# Nanobody designs against a putative phosphoglycerate mutase from Brevibacteriaceae

## The chemical problem at this site

The surface to be bound mixes charge, polarity and small nonpolar patches within a few residues of each other. Acidic side chains (E77, D79, E136) sit close to basic ones (R52, R81). Between them lie Y137, S78, S140 and T141, which can hydrogen bond, and the small nonpolar residues A139 and A142. A binder has to satisfy the polar groups, avoid burying charge without a partner, and still fit snugly against the small residues.

The target is the putative phosphoglycerate mutase; the chain used may be a single domain of it.

Target sequence: MTAQTVILWRHGQTTFNNTGKFQGHIDTELDDSGRAQVRRSAPVIASARPVRIVTSDLRRATQTAAALAELVHIEPESDSRLRETAYGKWEGLTRAEVQQRWPDELTSWTGGNDDPTHGGESRRSSATRVADAIKEYIASTAGGTLVVVGHGGSLRGAVGQLLELPLSSWDRFAVPQNSYWAVLEQRRQGLTLTQFNLGPGVVAD

The binder is a nanobody of 113 residues, numbered here sequentially along the chain rather than by an antibody scheme.

Starting binder sequence: QVQLVESGGGLVQPGRSLRLSCAASGYTISTSAMAWYRQAPGKQRELVASITSNGNTYYADSVKGRFTISRDNGKNTVYLQMNSLKPEDTAVYYCNVALKDYWGQGTQVTVSS

Here is the predicted structure of the unmutated complex.
Amino acid sequence: MTAQTVILWRHGQTTFNNTGKFQGHIDTELDDSGRAQVRRSAPVIASARPVRIVTSDLRRATQTAAALAELVHIEPESDSRLRETAYGKWEGLTRAEVQQRWPDELTSWTGGNDDPTHGGESRRSSATRVADAIKEYIASTAGGTLVVVGHGGSLRGAVGQLLELPLSSWDRFAVPQNSYWAVLEQRRQGLTLTQFNLGPGVVAD
Amino acid sequence: QVQLVESGGGLVQPGRSLRLSCAASGYTISTSAMAWYRQAPGKQRELVASITSNGNTYYADSVKGRFTISRDNGKNTVYLQMNSLKPEDTAVYYCNVALKDYWGQGTQVTVSS
Repeated sequence: MTAQTVILWRHGQTTFNNTGKFQGHIDTELDDSGRAQVRRSAPVIASARPVRIVTSDLRRATQTAAALAELVHIEPESDSRLRETAYGKWEGLTRAEVQQRWPDELTSWTGGNDDPTHGGESRRSSATRVADAIKEYIASTAGGTLVVVGHGGSLRGAVGQLLELPLSSWDRFAVPQNSYWAVLEQRRQGLTLTQFNLGPGVVAD
Repeated sequence: QVQLVESGGGLVQPGRSLRLSCAASGYTISTSAMAWYRQAPGKQRELVASITSNGNTYYADSVKGRFTISRDNGKNTVYLQMNSLKPEDTAVYYCNVALKDYWGQGTQVTVSS
């Protein structure tokens, strides 16, 4: 029996999130707000009794995974296939800065064109590698709950890919907020998104 | 035509070791998670160990610390090193390509004093 539940957990806030910069593969760390977010989310995710934790190898993700690991005493496993979409020459720049330098490329990309003129990855490419990794961990885990710690854009793409939705529909749902998560469950119809954009709750925050 | 051929099973005394091999043909194992399952008489088939395409391993609690899964992509082969064998490890052991649901025919391991 393979993993029955998958929790897709977006890393906590970084300074690039706070200042609106494309991060991609730039190896940013959690900021103070991100660490606080993760401390609030980790106990809730721990209550699901995960049996395995896998994480992107970028520090913002590994630092997020470590907070859960301390609570459940499971050593997280790193996998570079779980990294954020690479944004090439846009990395480190705000949307406004990219608009100023490459207005047609940004308009084309945000309008749904998946050609990665920024020099990084297409949405399809990053989603495929993340979804493929998730499928391997589902198939190689003996039941229970799998936690996958990843990134906003690539986790949204992975959800779209895992649900077999056309790429044109992926922008119809938002990325999870920093340190929030989604839940997929094995059902008779296949892997099913049962909860989306969960956080630590209103009162217990 | 995918074939998975297990070998290395046999009869051993408790506390001894065996190394199982699974040679694949018609499929490139470097692209998938590979797994070992076992089935004792009258029991359900259970996952023993797995290894992802990037090398991350997972073990059932009953074999942790005693069994080691590994792969040699150059030989298109997966291994299971089984140390400190117990009578409870007696089963038919099956190799599996996790993403494609491909299975070998199995190799018998019997641990008996």

The complexes are computed models, and the effects on binding are at best sensible guesses by a structure prediction model; nothing here was measured.

In the starting model, CDR2 does most of the work. The binder's S50, S53, N54 and N56 hydrogen bond to the target, while T52 and Y58 pack against it. A33 in CDR1, L47 in the framework and L99 in CDR3 add further packing. Each design below carried one mutation and was compared with the running best, the version with the highest predicted affinity up to that point.

## Along CDR2, from Y137 to A142

The first design carried Y58F, and its predicted affinity was lower than that of the starting binder. Y58 lies near the end of CDR2, where its ring packed on the target's R52, T141 and A142. Phenylalanine keeps the ring and loses only the hydroxyl, but the model did not settle on a position for F58, so its new contacts are unknown. The likely reason is that a purely nonpolar ring suits this partly polar surface less well than tyrosine, although no hydrogen bond from Y58 had been modelled. The starting binder remained the running best.

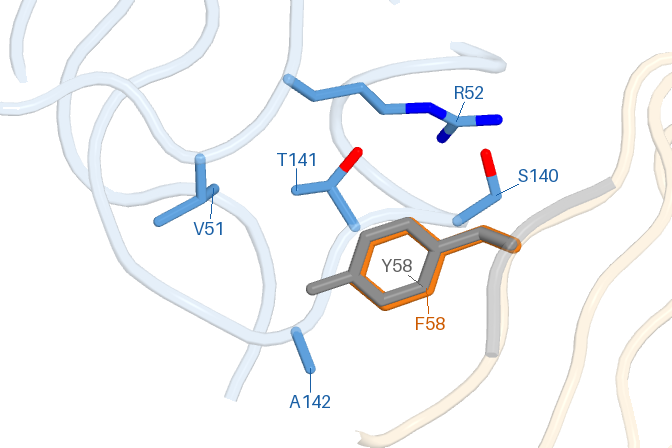
Close-up of Y58F, with the old side chain in gray, the new one in orange and the target's V51, R52, S140, T141 and A142 in blue. Throughout, dashed lines are the polar contacts of just the one model drawn; the text goes by what most predictions agree on, which may be fewer bonds.

With T52V, predicted affinity was higher. T52 sits in the middle of CDR2 and packed on the target's Y137 alone. Valine is about the same size but has a methyl group in place of the hydroxyl, and V52 packed on both E136 and Y137. Elsewhere in the loop, the binder's N54 gained a side-chain hydrogen bond to the backbone of S78. The gain probably reflects a nonpolar side chain suiting this packed spot better than a hydroxyl that had no modelled hydrogen bond. T52V was carried forward, and the running best now had V52.

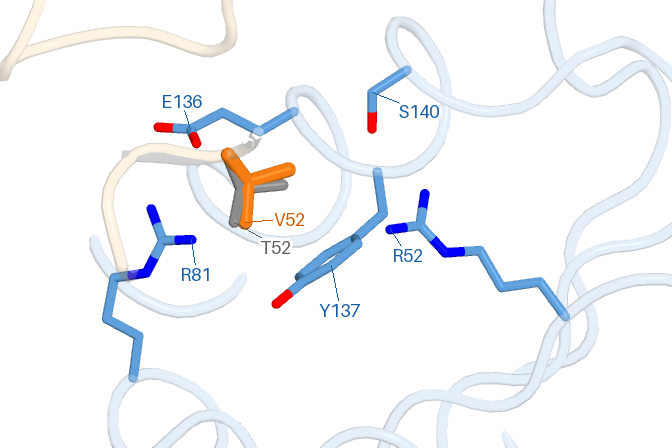
Close-up of T52V, with the target's R52, R81, E136, Y137 and S140.

The next design added N56H, and its predicted affinity was lower than the running best's. N56 is a busy CDR2 residue: it packed on the target's E77, and its side chain hydrogen bonded to Y137 and to the backbone of S78. H56 kept the packing and the bond to Y137 but lost the one to S78. The neighboring N54 also changed partners, losing its own bond to the S78 backbone and gaining one to Y137. The lost polar contacts at S78 plausibly account for the drop, since the bulkier histidine ring replaced only part of what asparagine had done. N56 was kept.

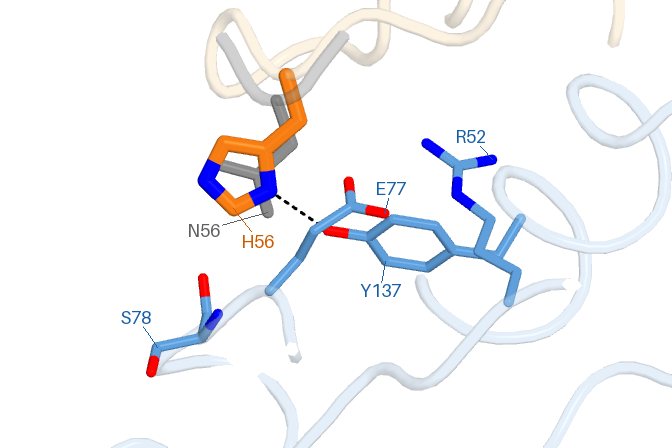
Close-up of N56H, with the target's R52, E77, S78 and Y137.

## CDR1 and the center of CDR2

T31S left predicted affinity essentially unchanged. T31 is in CDR1, at the margin of the interface, where it only just reached the target's E136. Serine keeps the hydroxyl and drops a methyl group, and S31 made the same marginal contact. N54 was also modelled packing on D79, with no visible benefit. A side chain that contributes so little probably has little to lose when trimmed. The running best was not replaced.

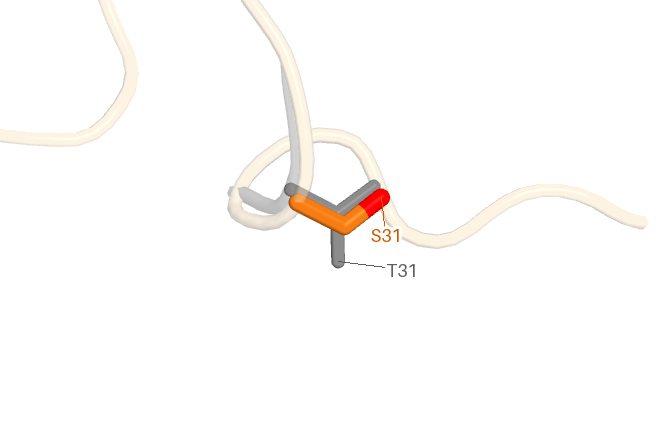
Close-up of T31S, where no target residue is close enough to be drawn.

V52Y returned to the center of CDR2, and here predicted affinity was much lower. V52 had been packing on the target's E136 and Y137. Tyrosine puts a large aromatic ring with a hydroxyl where a small, branched, nonpolar side chain had been, and the model could not place it with confidence. Size is the probable problem, though without a dependable position for Y52 the clash cannot be confirmed. V52 stayed.

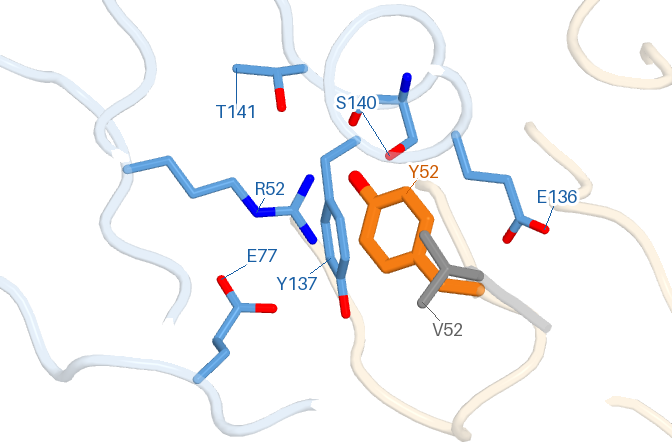
Close-up of V52Y, the variant laid onto the earlier design's pose, with the target's R52, E77, E136, Y137, S140 and T141.

N56L was also predicted to bind much more weakly than the running best. Leucine is similar in size to asparagine but entirely nonpolar. It therefore cannot replace the side-chain hydrogen bonds that N56 made to Y137 and to the backbone of S78, and it would sit beside the charged E77. No reliable placement came out for L56. Loss of hydrogen bonding is the simplest inference, and it agrees with the smaller drop for N56H, which kept one of those bonds. N56 was retained.

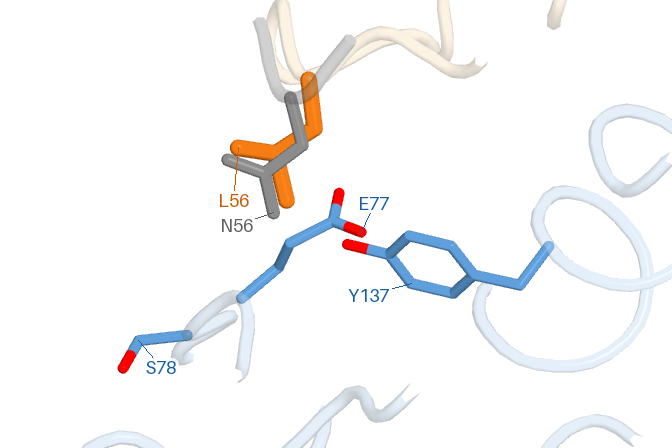
Close-up of N56L, with the target's E77, S78 and Y137.

S32T made no real difference to predicted affinity. S32 is the CDR1 neighbor of T31 and, like it, had only a glancing contact with the target's E136. Threonine adds one methyl group and keeps the hydroxyl, and T32 touched E136 just as lightly. This position seems too far out for such a small change to matter. The running best stood.

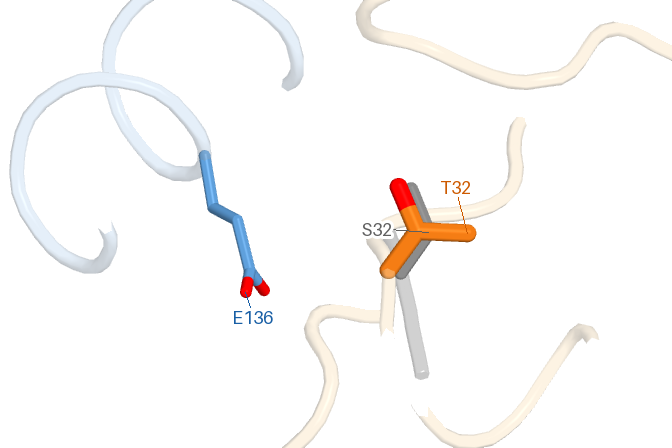
Close-up of S32T, with the target's E136.

A33N, one residue further along CDR1, gave a much lower predicted affinity. Unlike its two neighbors, A33 packed firmly on the target's E136. Asparagine is both larger and polar, and the model gave it no trustworthy position. The space beside E136 may simply be too tight for anything much bigger than alanine, though this mutation alone cannot separate size from polarity. A33 was kept.

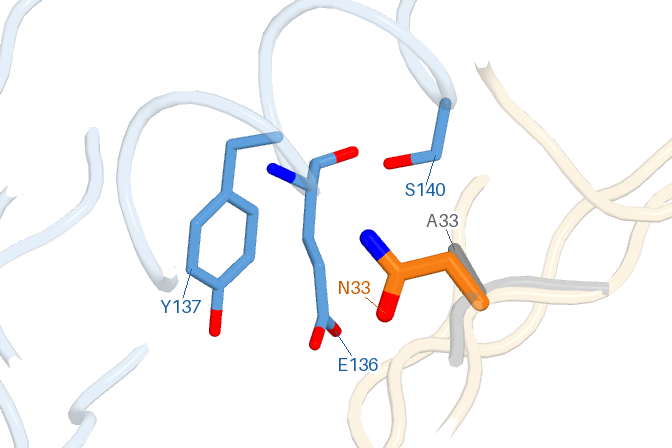
Close-up of A33N, the variant laid onto the earlier design's pose, with the target's E136, Y137 and S140.

## CDR3 and the far end of CDR2

L99D raised predicted affinity. L99 lies in CDR3, where it packed on the target's K135 and E136. Aspartate is smaller and negatively charged, and it ended up close to E136, which carries the same charge. Like charges repel, so this contact argues against the gain rather than for it, and the listed contacts do not explain the result. L99D was carried forward, giving a running best with both V52 and D99.

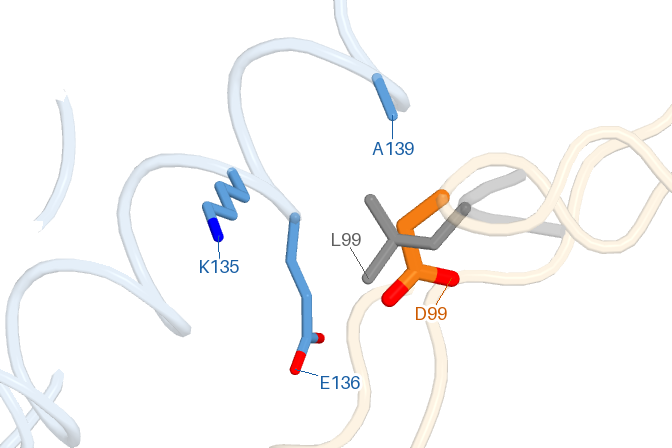
Close-up of L99D, with the target's K135, E136 and A139.

T57Q scarcely moved predicted affinity. T57 is in CDR2 between N56 and Y58, but it made only slight contact with the target's R52 and E77. Glutamine is longer and still polar, and Q57 had the same slight contact. The extra length seems to have found nothing new to bind. T57 was left in place.

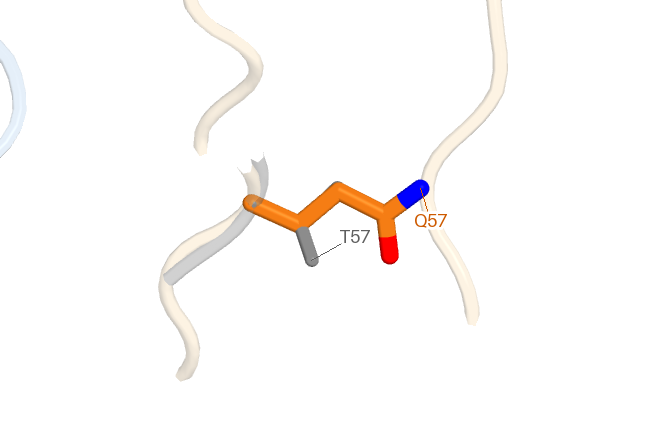
Close-up of T57Q, where no target residue is close enough to be drawn.

Y58E lowered predicted affinity greatly, a larger drop than Y58F had given. The tyrosine's packing on R52, T141 and A142 depends on a broad aromatic face, which glutamate lacks. Glutamate does bring a negative charge near the basic R52, but the model found no confident position for E58, so no salt bridge can be claimed. Losing the ring probably cost more than any attraction to R52 could return. Y58 was kept.

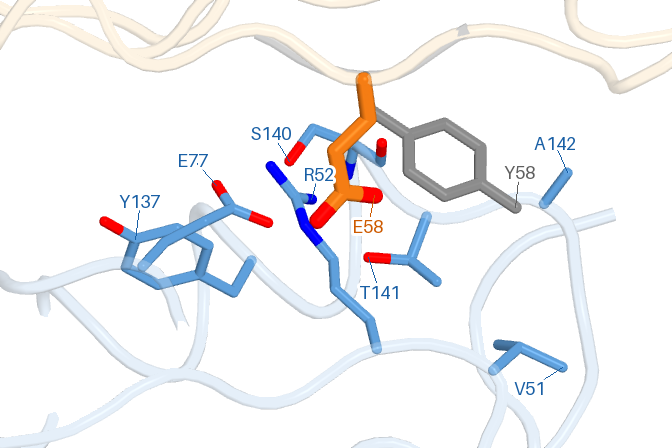
Close-up of Y58E, the variant laid onto the earlier design's pose, with the target's V51, R52, E77, Y137, S140, T141 and A142.

T57D left predicted affinity about where it was. This time the mutation placed a negative charge at the edge of CDR2, between the basic R52 and the acidic E77. D57 had the same faint contact with both as T57. At that distance, any pull from one and push from the other are probably weak. The running best did not change.

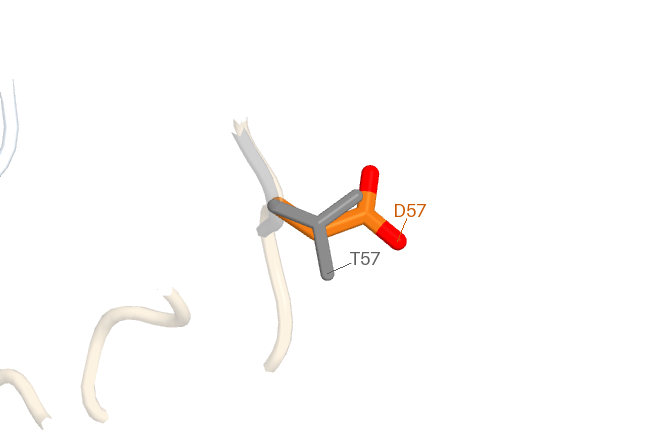
Close-up of T57D, where no target residue is close enough to be drawn.

## CDR1 and CDR2 revisited

T31P brought predicted affinity down sharply. The contact with the target does not explain it, because P31 grazed E136 just as T31 had, and T31S had been harmless at this position. What sets proline apart is its ring, which restricts the backbone. The mutation may therefore have disturbed the shape of CDR1 rather than a contact of its own. T31 stayed.

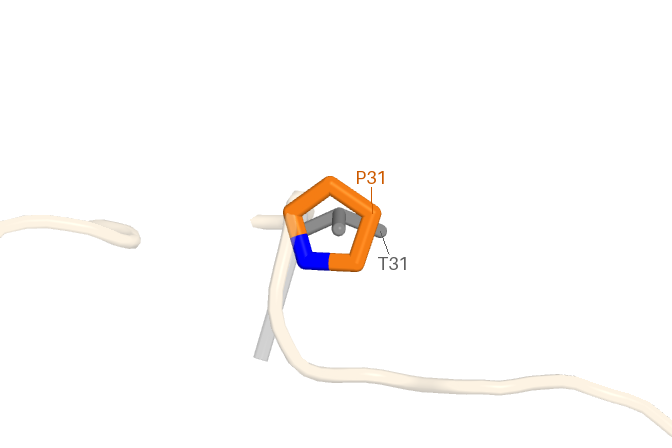
Close-up of T31P, where no target residue is close enough to be drawn.

S53G caused a large fall in predicted affinity. In CDR2, the S53 side chain hydrogen bonded to the target's R81 and E136, and its backbone made another hydrogen bond to E136. Glycine has no side chain to make the first set of bonds. Its backbone could in principle still make the other, but G53 had no dependable position in the model. The missing hydroxyl is the likeliest cause. S53 was kept.

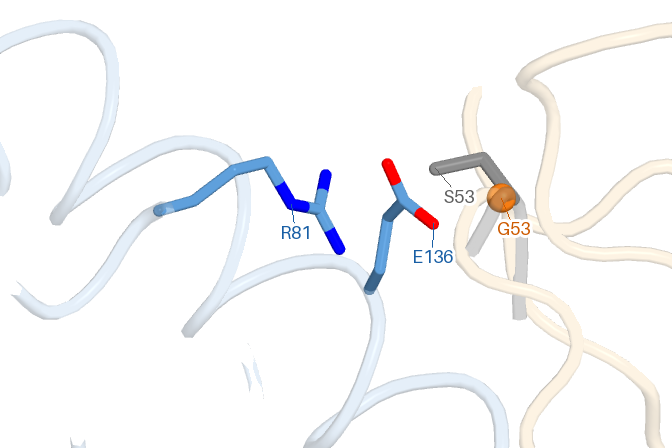
Close-up of S53G, the variant laid onto the earlier design's pose, with the target's R81 and E136.

N56S also had a much lower predicted affinity. Serine is polar and can hydrogen bond, but it is shorter than asparagine and has no amide. The model did not place S56 reliably, so whether it reached Y137 or S78 is unknown. Being polar was evidently not enough in the prediction; serine is probably too short to do everything N56 did. N56 remained.

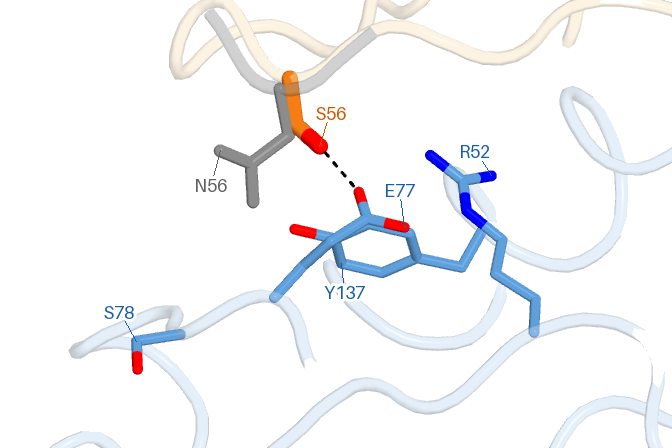
Close-up of N56S, with the target's R52, E77, S78 and Y137.

V52I, which adds a single carbon to valine, was predicted to bind far more weakly. I52 packed on the same two target residues, E136 and Y137, so the contacts do not account for the size of the drop. Together with V52Y, it hints that there is little spare room at this spot. V52 was retained.

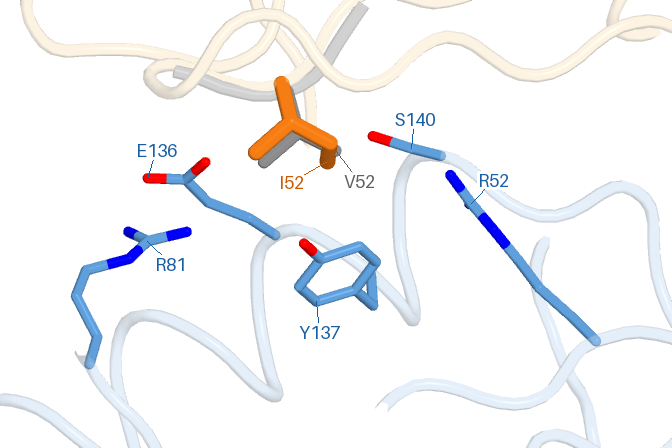
Close-up of V52I, with the target's R52, R81, E136, Y137 and S140.

V52T restored the starting residue while keeping D99, and predicted affinity was lower. T52 packed on Y137 only, losing the contact with E136 that valine had made. This mirrors the earlier gain from T52V, and the same inference fits: a nonpolar side chain of this size suits the spot better than one with a hydroxyl. The running best kept V52.

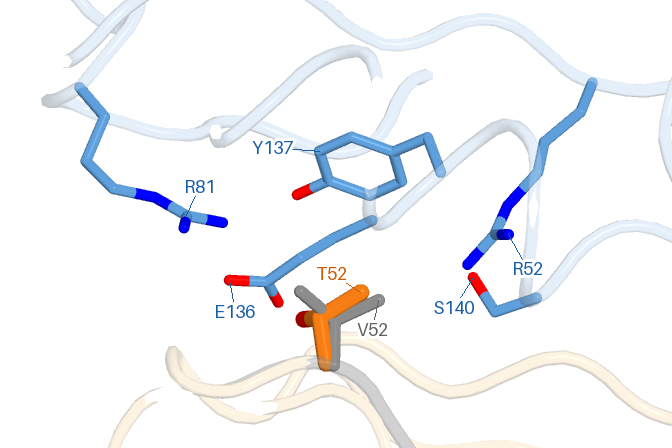
Close-up of V52T, with the target's R52, R81, E136, Y137 and S140.

A33L resulted in a much lower predicted affinity. Leucine is nonpolar, as alanine is, but considerably larger, and the model could not position it confidently against E136. Since the polar A33N had also done badly, bulk is the more likely common fault than polarity. A33 stayed.

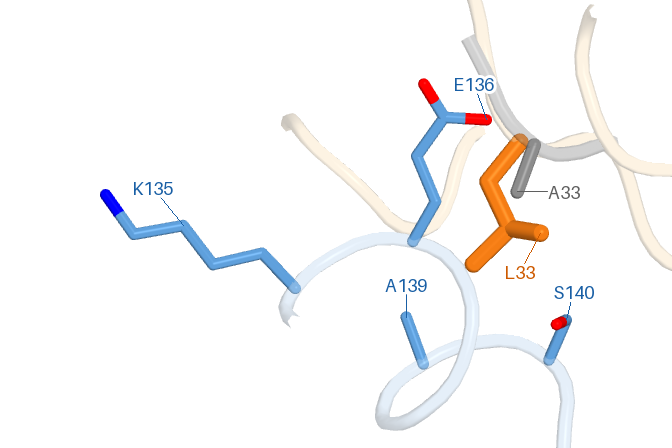
Close-up of A33L, the variant laid onto the earlier design's pose, with the target's K135, E136, A139 and S140.

## The best design

The overall best was the design with T52V + L99D. Its predicted affinity was much higher than the starting binder's, and its interface was modelled with moderate confidence. Each mutation raised predicted affinity when it was added, though L99D was tried only with V52 already present. In the final model, A98 next to D99 packs on the target's A139, and L47 reaches T141 as well as A142.

Final binder sequence: QVQLVESGGGLVQPGRSLRLSCAASGYTISTSAMAWYRQAPGKQRELVASIVSNGNTYYADSVKGRFTISRDNGKNTVYLQMNSLKPEDTAVYYCNVADKDYWGQGTQVTVSS

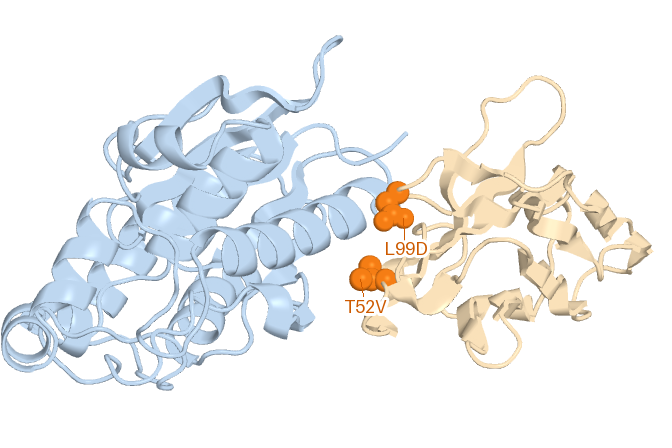
The whole final complex, with the target in pale blue, the binder in pale orange and the T52V and L99D side chains as orange spheres.

## What this target wants from a binder

The predictions favor a binder that carries most of the interface on CDR2. At position 52, they favor a nonpolar side chain of valine's size against E136 and Y137: threonine did less well, and isoleucine and tyrosine much less well. At 56, asparagine is favored for its combination of length and hydrogen bonding toward Y137 and the S78 backbone; histidine, leucine and serine each fell short. At 58, they favor tyrosine, with its ring and hydroxyl, over phenylalanine and especially glutamate. At 53, serine is favored over glycine, presumably for its hydrogen bonds to R81 and E136.

In CDR1, the predictions favor keeping position 33 as small as alanine, since both larger side chains tried there did badly. Positions 31, 32 and 57 lie at the edge and tolerated small or polar substitutions, but proline at 31 is best avoided. In CDR3, aspartate is favored over leucine at 99, for reasons the contacts leave open, so that result is a weak basis for a general rule about charge near E136. S50, N54 and L47 also contact the target in the model, but none of them was varied, so how much they matter remains untested.